The binder covers a largely helical surface, where aromatic and aliphatic side chains lie among polar and positively charged ones. That surface belongs to the Required for excision 1-B domain-containing protein of Leptobrachium leishanense, and the sequence used here may be just one of its domains.

Target: MPCDVHVDNDFRQLIQRFYELQTERVEAYRLFDEGHHAYLKSGPHYDFIQYRQLVHEITKAFNGINKELIQMKDRLREVYDRSDLSEHLEKMQEMEKEKLELTARLQIAKQNSQDHPNQEDYKEEVQILKHK

The binder is a nanobody (VHH), numbered sequentially along its chain rather than by an antibody scheme.

Starting binder: QVQLQESGGGLVQPGGSLRLSCSASGSISIIDVMGWYRQALGKQRELVANIFIFGITNYIDSVKGRFTISRDNAKNMVYLQMNSLKPEDTAVYFCNAFAELADGDGDADDYWGQGTQVTVSS

Folding the sequences together gives this model.
């Protein structure tokens, strides 16, 4: 009985922490987008110094989130016997990896479009990446 | 302690090609940006190209279309493929990394290789 109550509270705290991490992830993407927008405004002489500091902070944030998610995945499987949830978390991590890759591709496409305003291929690529 | 080791420099005729490589080793947590700078005799060091951990690349105008930067994040390697080389590309090429040390205070800083000579001459 006491063990069951303690396990339920720990599980709820894990689920709450998971949602907190998703909120942190959303905020990190917002800051990344805002910082990239500011970086584009500094063109054609782009402010690499400021942008690379942003990239560093964003990378640290995502690495921290991923580290905690790995620990949650292991606890879900090993402590709570919830391999079904652990597998869903793995799929989510793969989807988030793809999202980050697409975000980086969109940023590259936006810079190319700004640097080559007469080339419609770059503008088309930006629109394609936005809809993904 | 971050150590950058360049290779692939040399003497080449105009129109030729070279591929520079650089490995980063040491107590590294994150390498946010890797890149190449060059310094010609009597001139200040200038950016040639860089590549961010997420794949964003930047090139100075004089090398666009001729040089290609790439990186292997798993091996902490950066490469510069230099095609259609011109005499004005003659310089010492330095590998650069903007990185956080594993035991650092969470800040990133610049680290530099010792440089490799590229000479384009007939």

Nothing here is measured: every structure and outcome comes from computer prediction. Each round makes one swap in the working design, the best version so far, and is judged against it.

## Round 1: position 98

Q: What does aspartate in place of the binder's Phe98 do to recognition of the target?

A: Predicted recognition suffers badly. Phe98, in CDR3, rests against the target's Arg52, and an aromatic face is a good partner for arginine's flat, charged end. Aspartate could in principle pair with that charge, yet the variant has no reliable binding pose. An opposite charge appears to be a poor substitute for the ring.

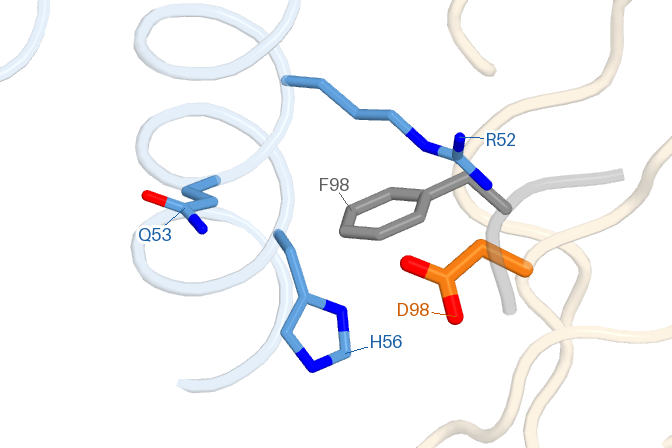
Aspartate (orange) in place of Phe98 (gray), with the target's Arg52, Gln53 and His56 in blue. Here and below, any dashes link polar atoms that lie close in one sampled model; a bond that most other predictions lack is treated as absent in the text.

## Round 2: position 33

Q: Is binding worse or better with glutamine in place of Val33?

A: Worse, by prediction. Val33, in CDR1, only grazes the target's Arg52, and the glutamine variant cannot be placed on the target with confidence. So slight a contact does not explain the loss, though a compact valine may help support the neighbouring loops.

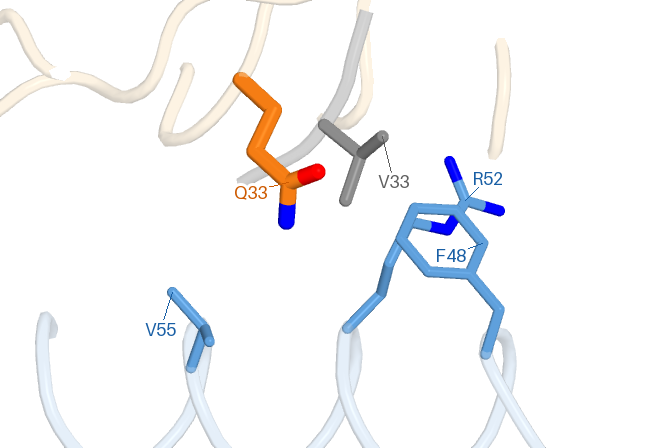
Glutamine in place of Val33, with the target's Phe48, Arg52 and Val55.

## Round 3: position 98

Q: Does the variant with leucine in place of Phe98 lose or gain affinity?

A: It loses a great deal of predicted affinity. Leucine keeps the position hydrophobic but has no flat face to lay against the target's Arg52, and no dependable pose emerges. Greasiness alone does not seem to be enough.

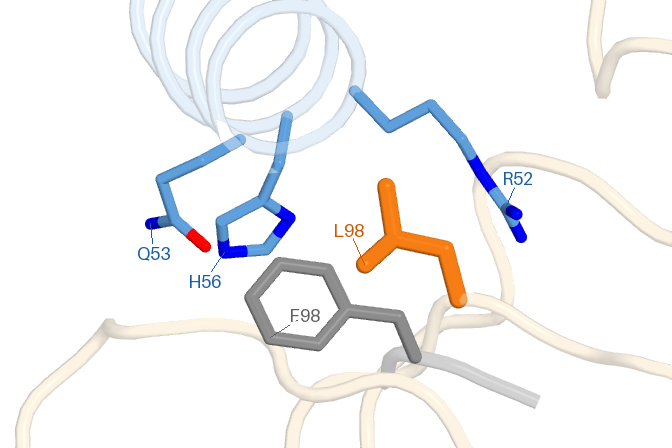
Leucine in place of Phe98, with the target's Arg52, Gln53 and His56.

## Round 4: position 98

Q: How would asparagine in place of Phe98 change engagement with the target?

A: It greatly weakens modelled engagement. A small, neutral amide replaces the ring that meets the target's Arg52, and the pose is again uncertain. With acidic, aliphatic and neutral polar replacements all falling far short, the likely common cause is the loss of a broad aromatic surface.

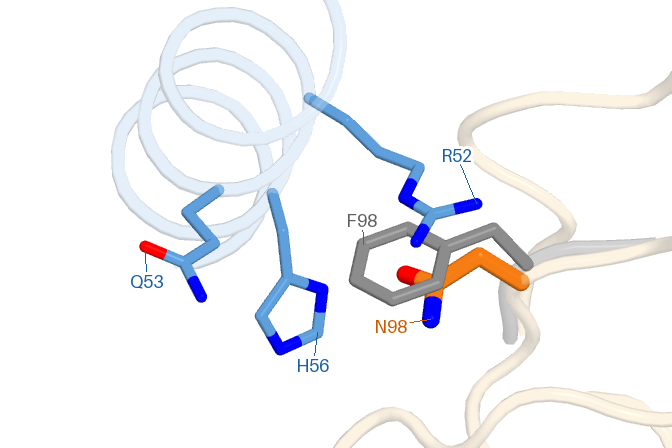
Asparagine in place of Phe98, with the target's Arg52, Gln53 and His56.

## Round 5: position 50

Q: Does methionine in place of Asn50 make the binder stickier?

A: No, it is predicted to be less sticky. Asn50, in CDR2, just brushes the target's Phe48. Methionine could offer that ring a hydrophobic partner, but the variant settles into no trustworthy pose. The longer chain may lack room, although the contacts leave the cause open.

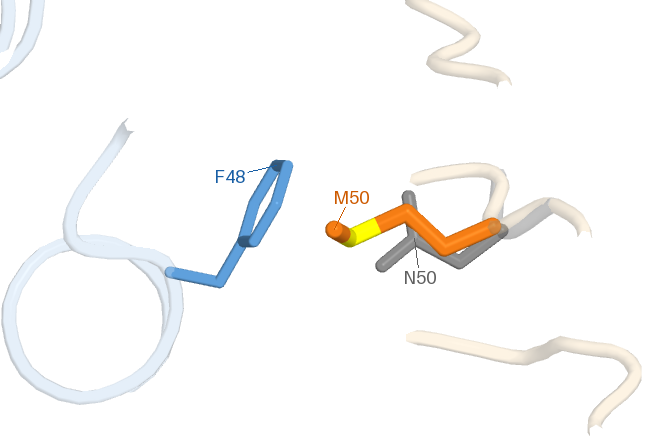
Methionine in place of Asn50, laid onto the earlier design's pose, with the target's Phe48.

## Round 6: position 58

Q: True or false: tyrosine in place of Asn58 would boost affinity.

A: False; predicted affinity goes down. Asn58, in CDR2, hydrogen bonds to the target's Tyr39 and Gln111, whereas with tyrosine it is unclear how the binder sits. Tyrosine can form hydrogen bonds too, but its hydroxyl lies much farther from the backbone and probably cannot stand in for the amide.

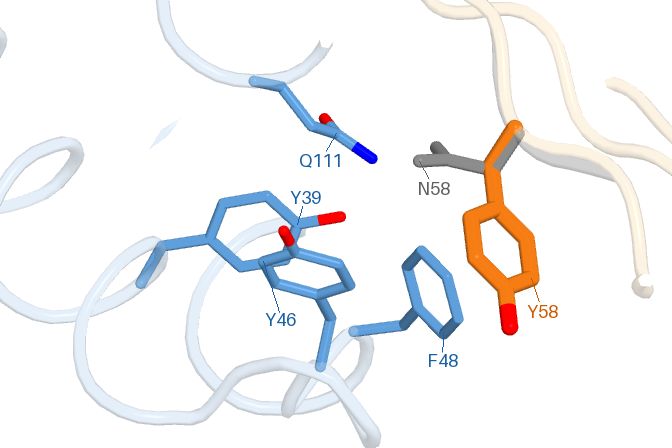
Tyrosine in place of Asn58, laid onto the earlier design's pose, with the target's Tyr39, Tyr46, Phe48 and Gln111.

## Round 7: position 56

Q: What effect does leucine in place of Ile56 have on recognition?

A: Predicted recognition improves. Isoleucine at this CDR2 position leans on the target's Tyr51 and Gln107, while leucine meets Tyr39 and Gln111 instead. The two side chains are the same size, but leucine branches one carbon farther out, which plausibly gives it a better fit beside Tyr39. Leu56 joins the working design.

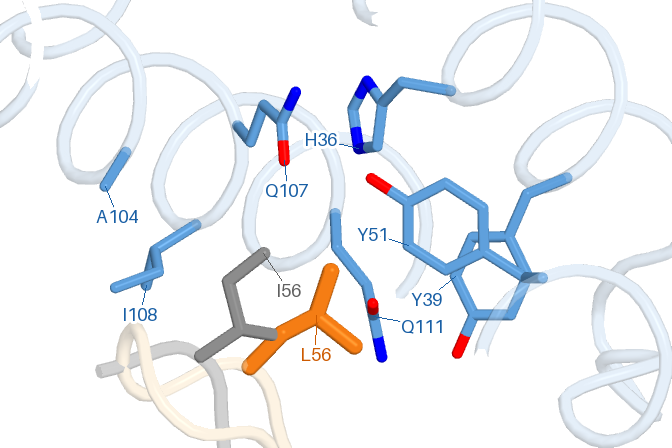
Leucine in place of Ile56, with target residues including Tyr39, Tyr51, Gln107 and Gln111.

## Round 8: position 58

Q: With serine in place of Asn58, is binding worse or better?

A: It is computed to be worse. In the working design, Asn58 hydrogen bonds to the target's Tyr39; the shorter serine only skims Tyr39 and Phe48. The binder's Leu56 picks up the target's Ile108, but its framework residue Leu47 loses Phe48. Since both a larger and a smaller side chain do worse, asparagine's reach seems well matched to this spot.

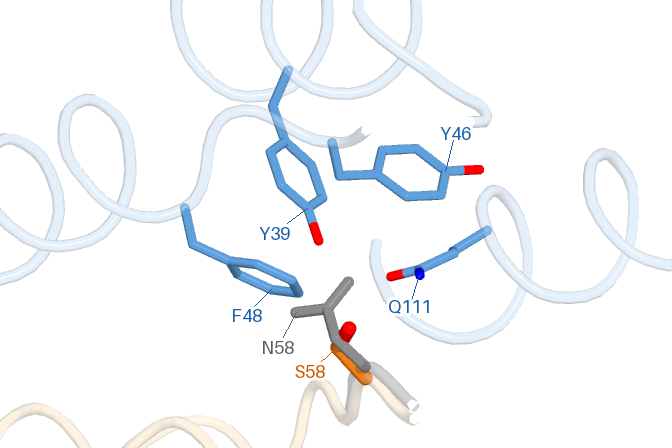
Serine in place of Asn58, with the target's Tyr39, Tyr46, Phe48 and Gln111.

## Round 9: position 57

Q: Could you tell me whether lysine in place of Thr57 loses or gains affinity?

A: Neither; predicted affinity is about the same. This CDR2 residue hydrogen bonds to the target's Gln111 through its backbone, and lysine keeps that bond. A main-chain contact can survive a very different side chain, which probably explains the tolerance. The working design retains Thr57.

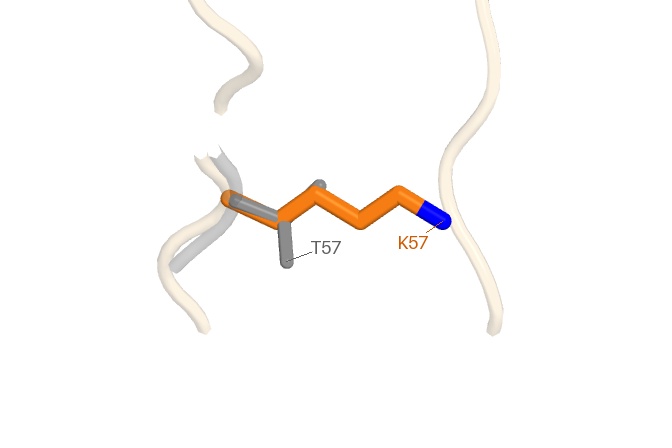
Lysine in place of Thr57, with no target residue close enough to be drawn.

## Round 10: position 56

Q: How would phenylalanine in place of Leu56 alter engagement?

A: It sharply weakens predicted engagement. The ring lies against the target's Tyr51, Gln107 and Ile108, giving up leucine's contacts with Tyr39 and Gln111. Elsewhere, the binder's Ile30 loses the target's Lys60. Isoleucine also sat toward Tyr51 and Gln107, so that placement may be less favorable, with the ring's bulk perhaps shifting the binder as well.

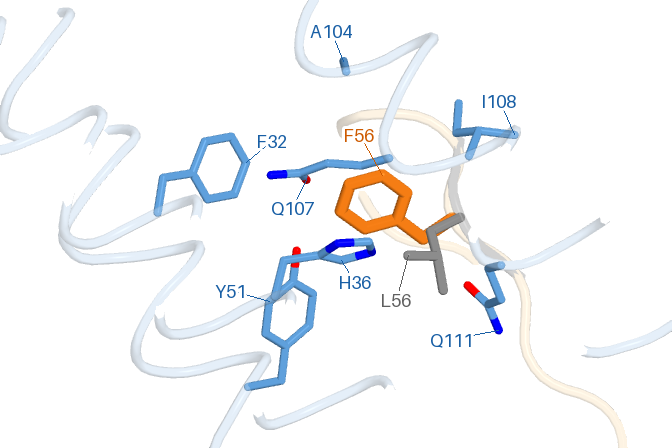
Phenylalanine in place of Leu56, with target residues including Tyr51, Gln107, Ile108 and Gln111.

## Round 11: position 30

Q: Is the binder stickier with serine in place of Ile30?

A: No, less sticky in the prediction. Ile30, in CDR1, nestles against the target's Thr59 and Lys60, while serine makes no lasting contact. Threonine's methyl group and lysine's carbon chain both offer nonpolar surface, which serine is probably too small and polar to cover.

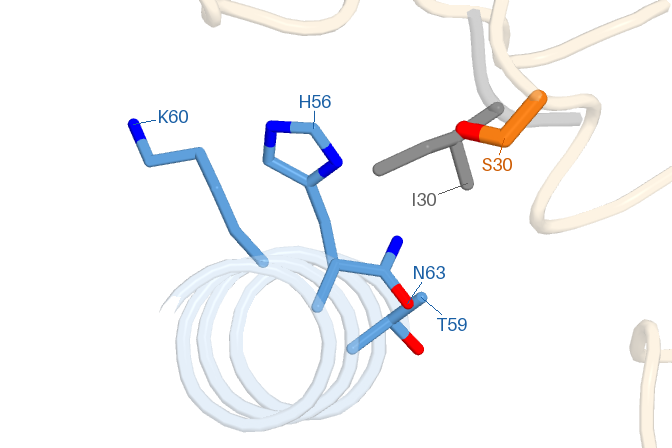
Serine in place of Ile30, with the target's His56, Thr59, Lys60 and Asn63.

## Round 12: position 52

Q: True or false: proline in place of Phe52 would raise affinity.

A: False; expected affinity drops steeply. The binder's Phe52, in CDR2, fits against the target's Phe48, Tyr51, Arg52 and Val55. With proline, no convincing complex forms in the model. The swap removes the aromatic ring and also constrains the backbone, and this round cannot separate those effects.

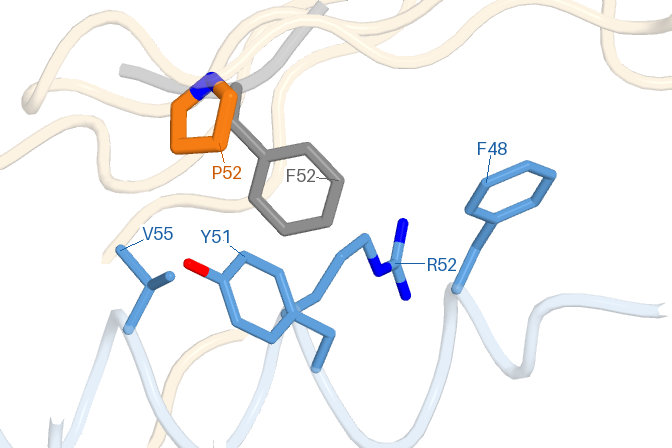
Proline in place of Phe52, with the target's Phe48, Tyr51, Arg52 and Val55.

## Round 13: position 52

Q: How does isoleucine in place of Phe52 affect recognition?

A: Modelled recognition suffers greatly. Isoleucine keeps the target's Tyr51 and Val55 but misses Phe48 and Arg52. The binder's Leu47 also loses Phe48, its Leu56 trades Tyr39 for Ile108, and its Thr57 no longer bonds to Gln111. Since the loss is large even without proline's constraint, the ring itself appears to seat this part of the binder.

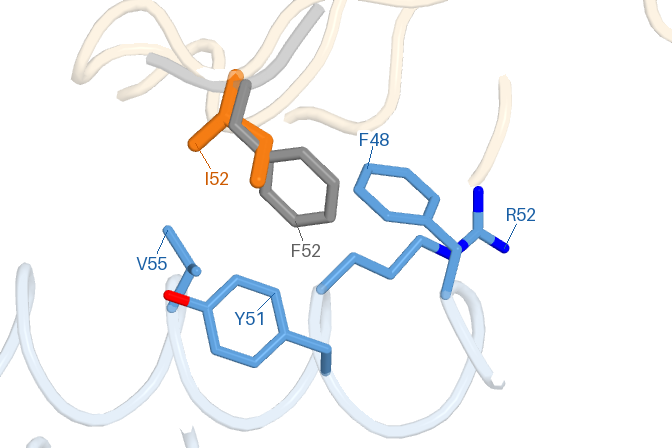
Isoleucine in place of Phe52, with the target's Phe48, Tyr51, Arg52 and Val55.

## Round 14: position 54

Q: Does binding get worse or better with aspartate in place of Phe54?

A: Far worse, according to the prediction. Phe54, in CDR2, occupies a hydrophobic patch formed by the target's Phe32, Tyr51, Val55 and Ala104. Aspartate keeps only the contact with Ala104. The likely cost is both lost packing and a charge placed in largely nonpolar surroundings.

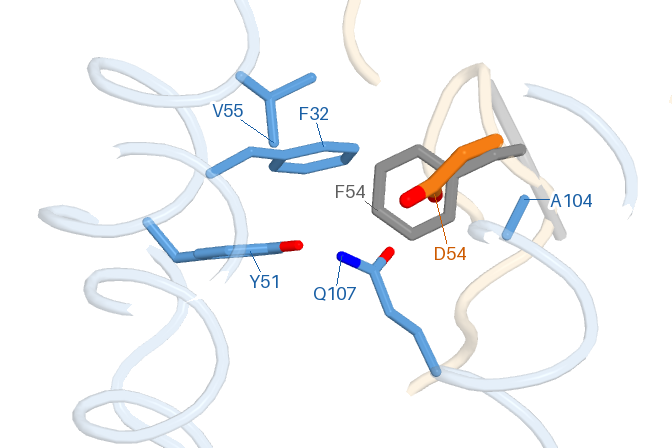
Aspartate in place of Phe54, with the target's Phe32, Tyr51, Val55, Ala104 and Gln107.

## Round 15: position 101

Q: Relative to the working design, does glycine in place of Leu101 lose or gain affinity?

A: It gains predicted affinity. Neither residue at this CDR3 position holds a consistent contact with the target, although the binder's Ile30 now also reaches the target's His56. The effect is presumably indirect: glycine allows backbone angles that leucine disfavors, and may let the loops settle more comfortably. Gly101 is carried forward alongside Leu56.

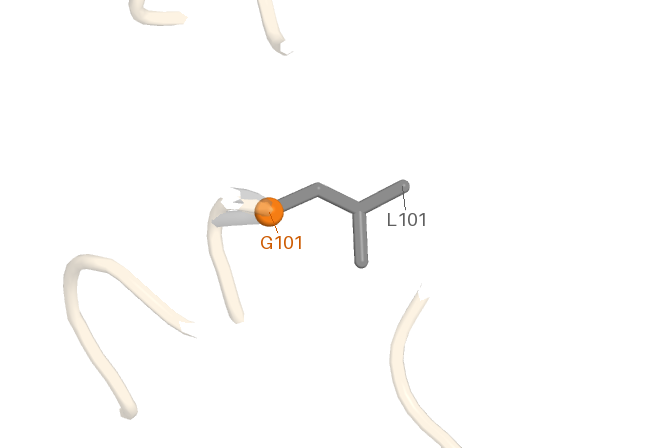
Glycine in place of Leu101, with no target residue near enough to be drawn.

## Round 16: position 110

Q: What would asparagine in place of Asp110 do to engagement?

A: It weakens computed engagement. Asp110, in CDR3, forms a salt bridge with the target's Arg52, whereas asparagine makes only glancing contact. The side chains are nearly identical in shape, which points to the negative charge as the useful feature.

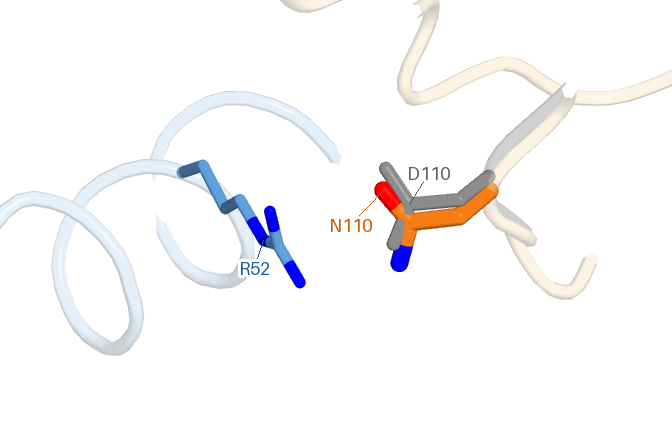
Asparagine in place of Asp110, with the target's Arg52.

## Round 17: position 107

Q: Does asparagine in place of Asp107 make the binder stickier?

A: No, it is predicted to be about equally sticky. Both side chains at this CDR3 position only brush the target's His56. The chemical change matches the one at position 110, but here there is no salt bridge to break, so the charge seems to matter little. Asp107 stays.

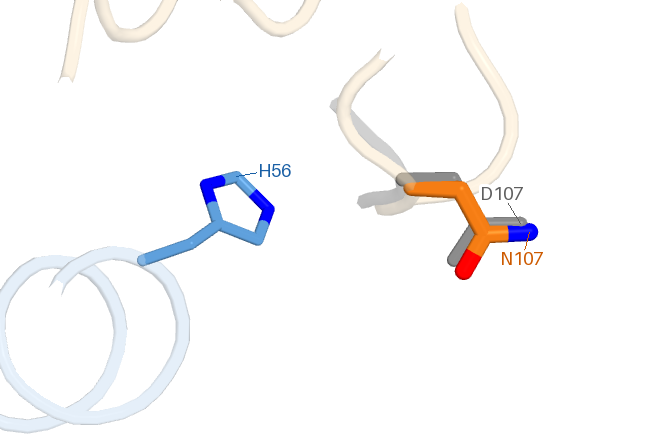
Asparagine in place of Asp107, with the target's His56.

## The resulting design

The best design overall carries leucine in place of Ile56 and glycine in place of Leu101. It is predicted to bind far better than the starting nanobody, though its modelled interface is only moderately confident.

Final binder: QVQLQESGGGLVQPGGSLRLSCSASGSISIIDVMGWYRQALGKQRELVANIFIFGLTNYIDSVKGRFTISRDNAKNMVYLQMNSLKPEDTAVYFCNAFAEGADGDGDADDYWGQGTQVTVSS

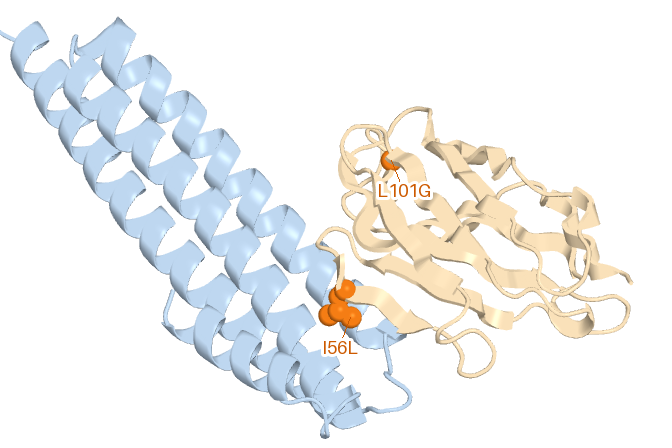
The whole final complex, with the target in pale blue, the binder in pale orange and the changed positions 56 and 101 as orange spheres.

## What this target wants

The predictions favor aromatic rings at binder positions 52, 54 and 98. Phe52 spans the target's Phe48, Tyr51, Arg52 and Val55; Phe54 covers Phe32, Val55 and Ala104; and Phe98 lies against Arg52. That arginine also calls for a negative charge at binder position 110.

Around this core, they favor leucine at binder position 56 against the target's Tyr39 and Gln111, asparagine at 58 to bond with Tyr39, and a hydrophobic side chain such as isoleucine at 30 against His56, Thr59 and Lys60. Glycine is preferred to leucine at 101, while lysine at 57 and asparagine at 107 are tolerated. The binder's Asp32, Glu100, Gly106 and Ala108 also meet the target's His56, but their importance is untested.

The predictions argue against replacing the three core rings with non-aromatic side chains, putting a bulky ring at 56, or removing the charge at 110. They also disfavor longer side chains at 33 and 50, at least those tried, even though the binder's Val33 and Asn50 make only light contact with the target.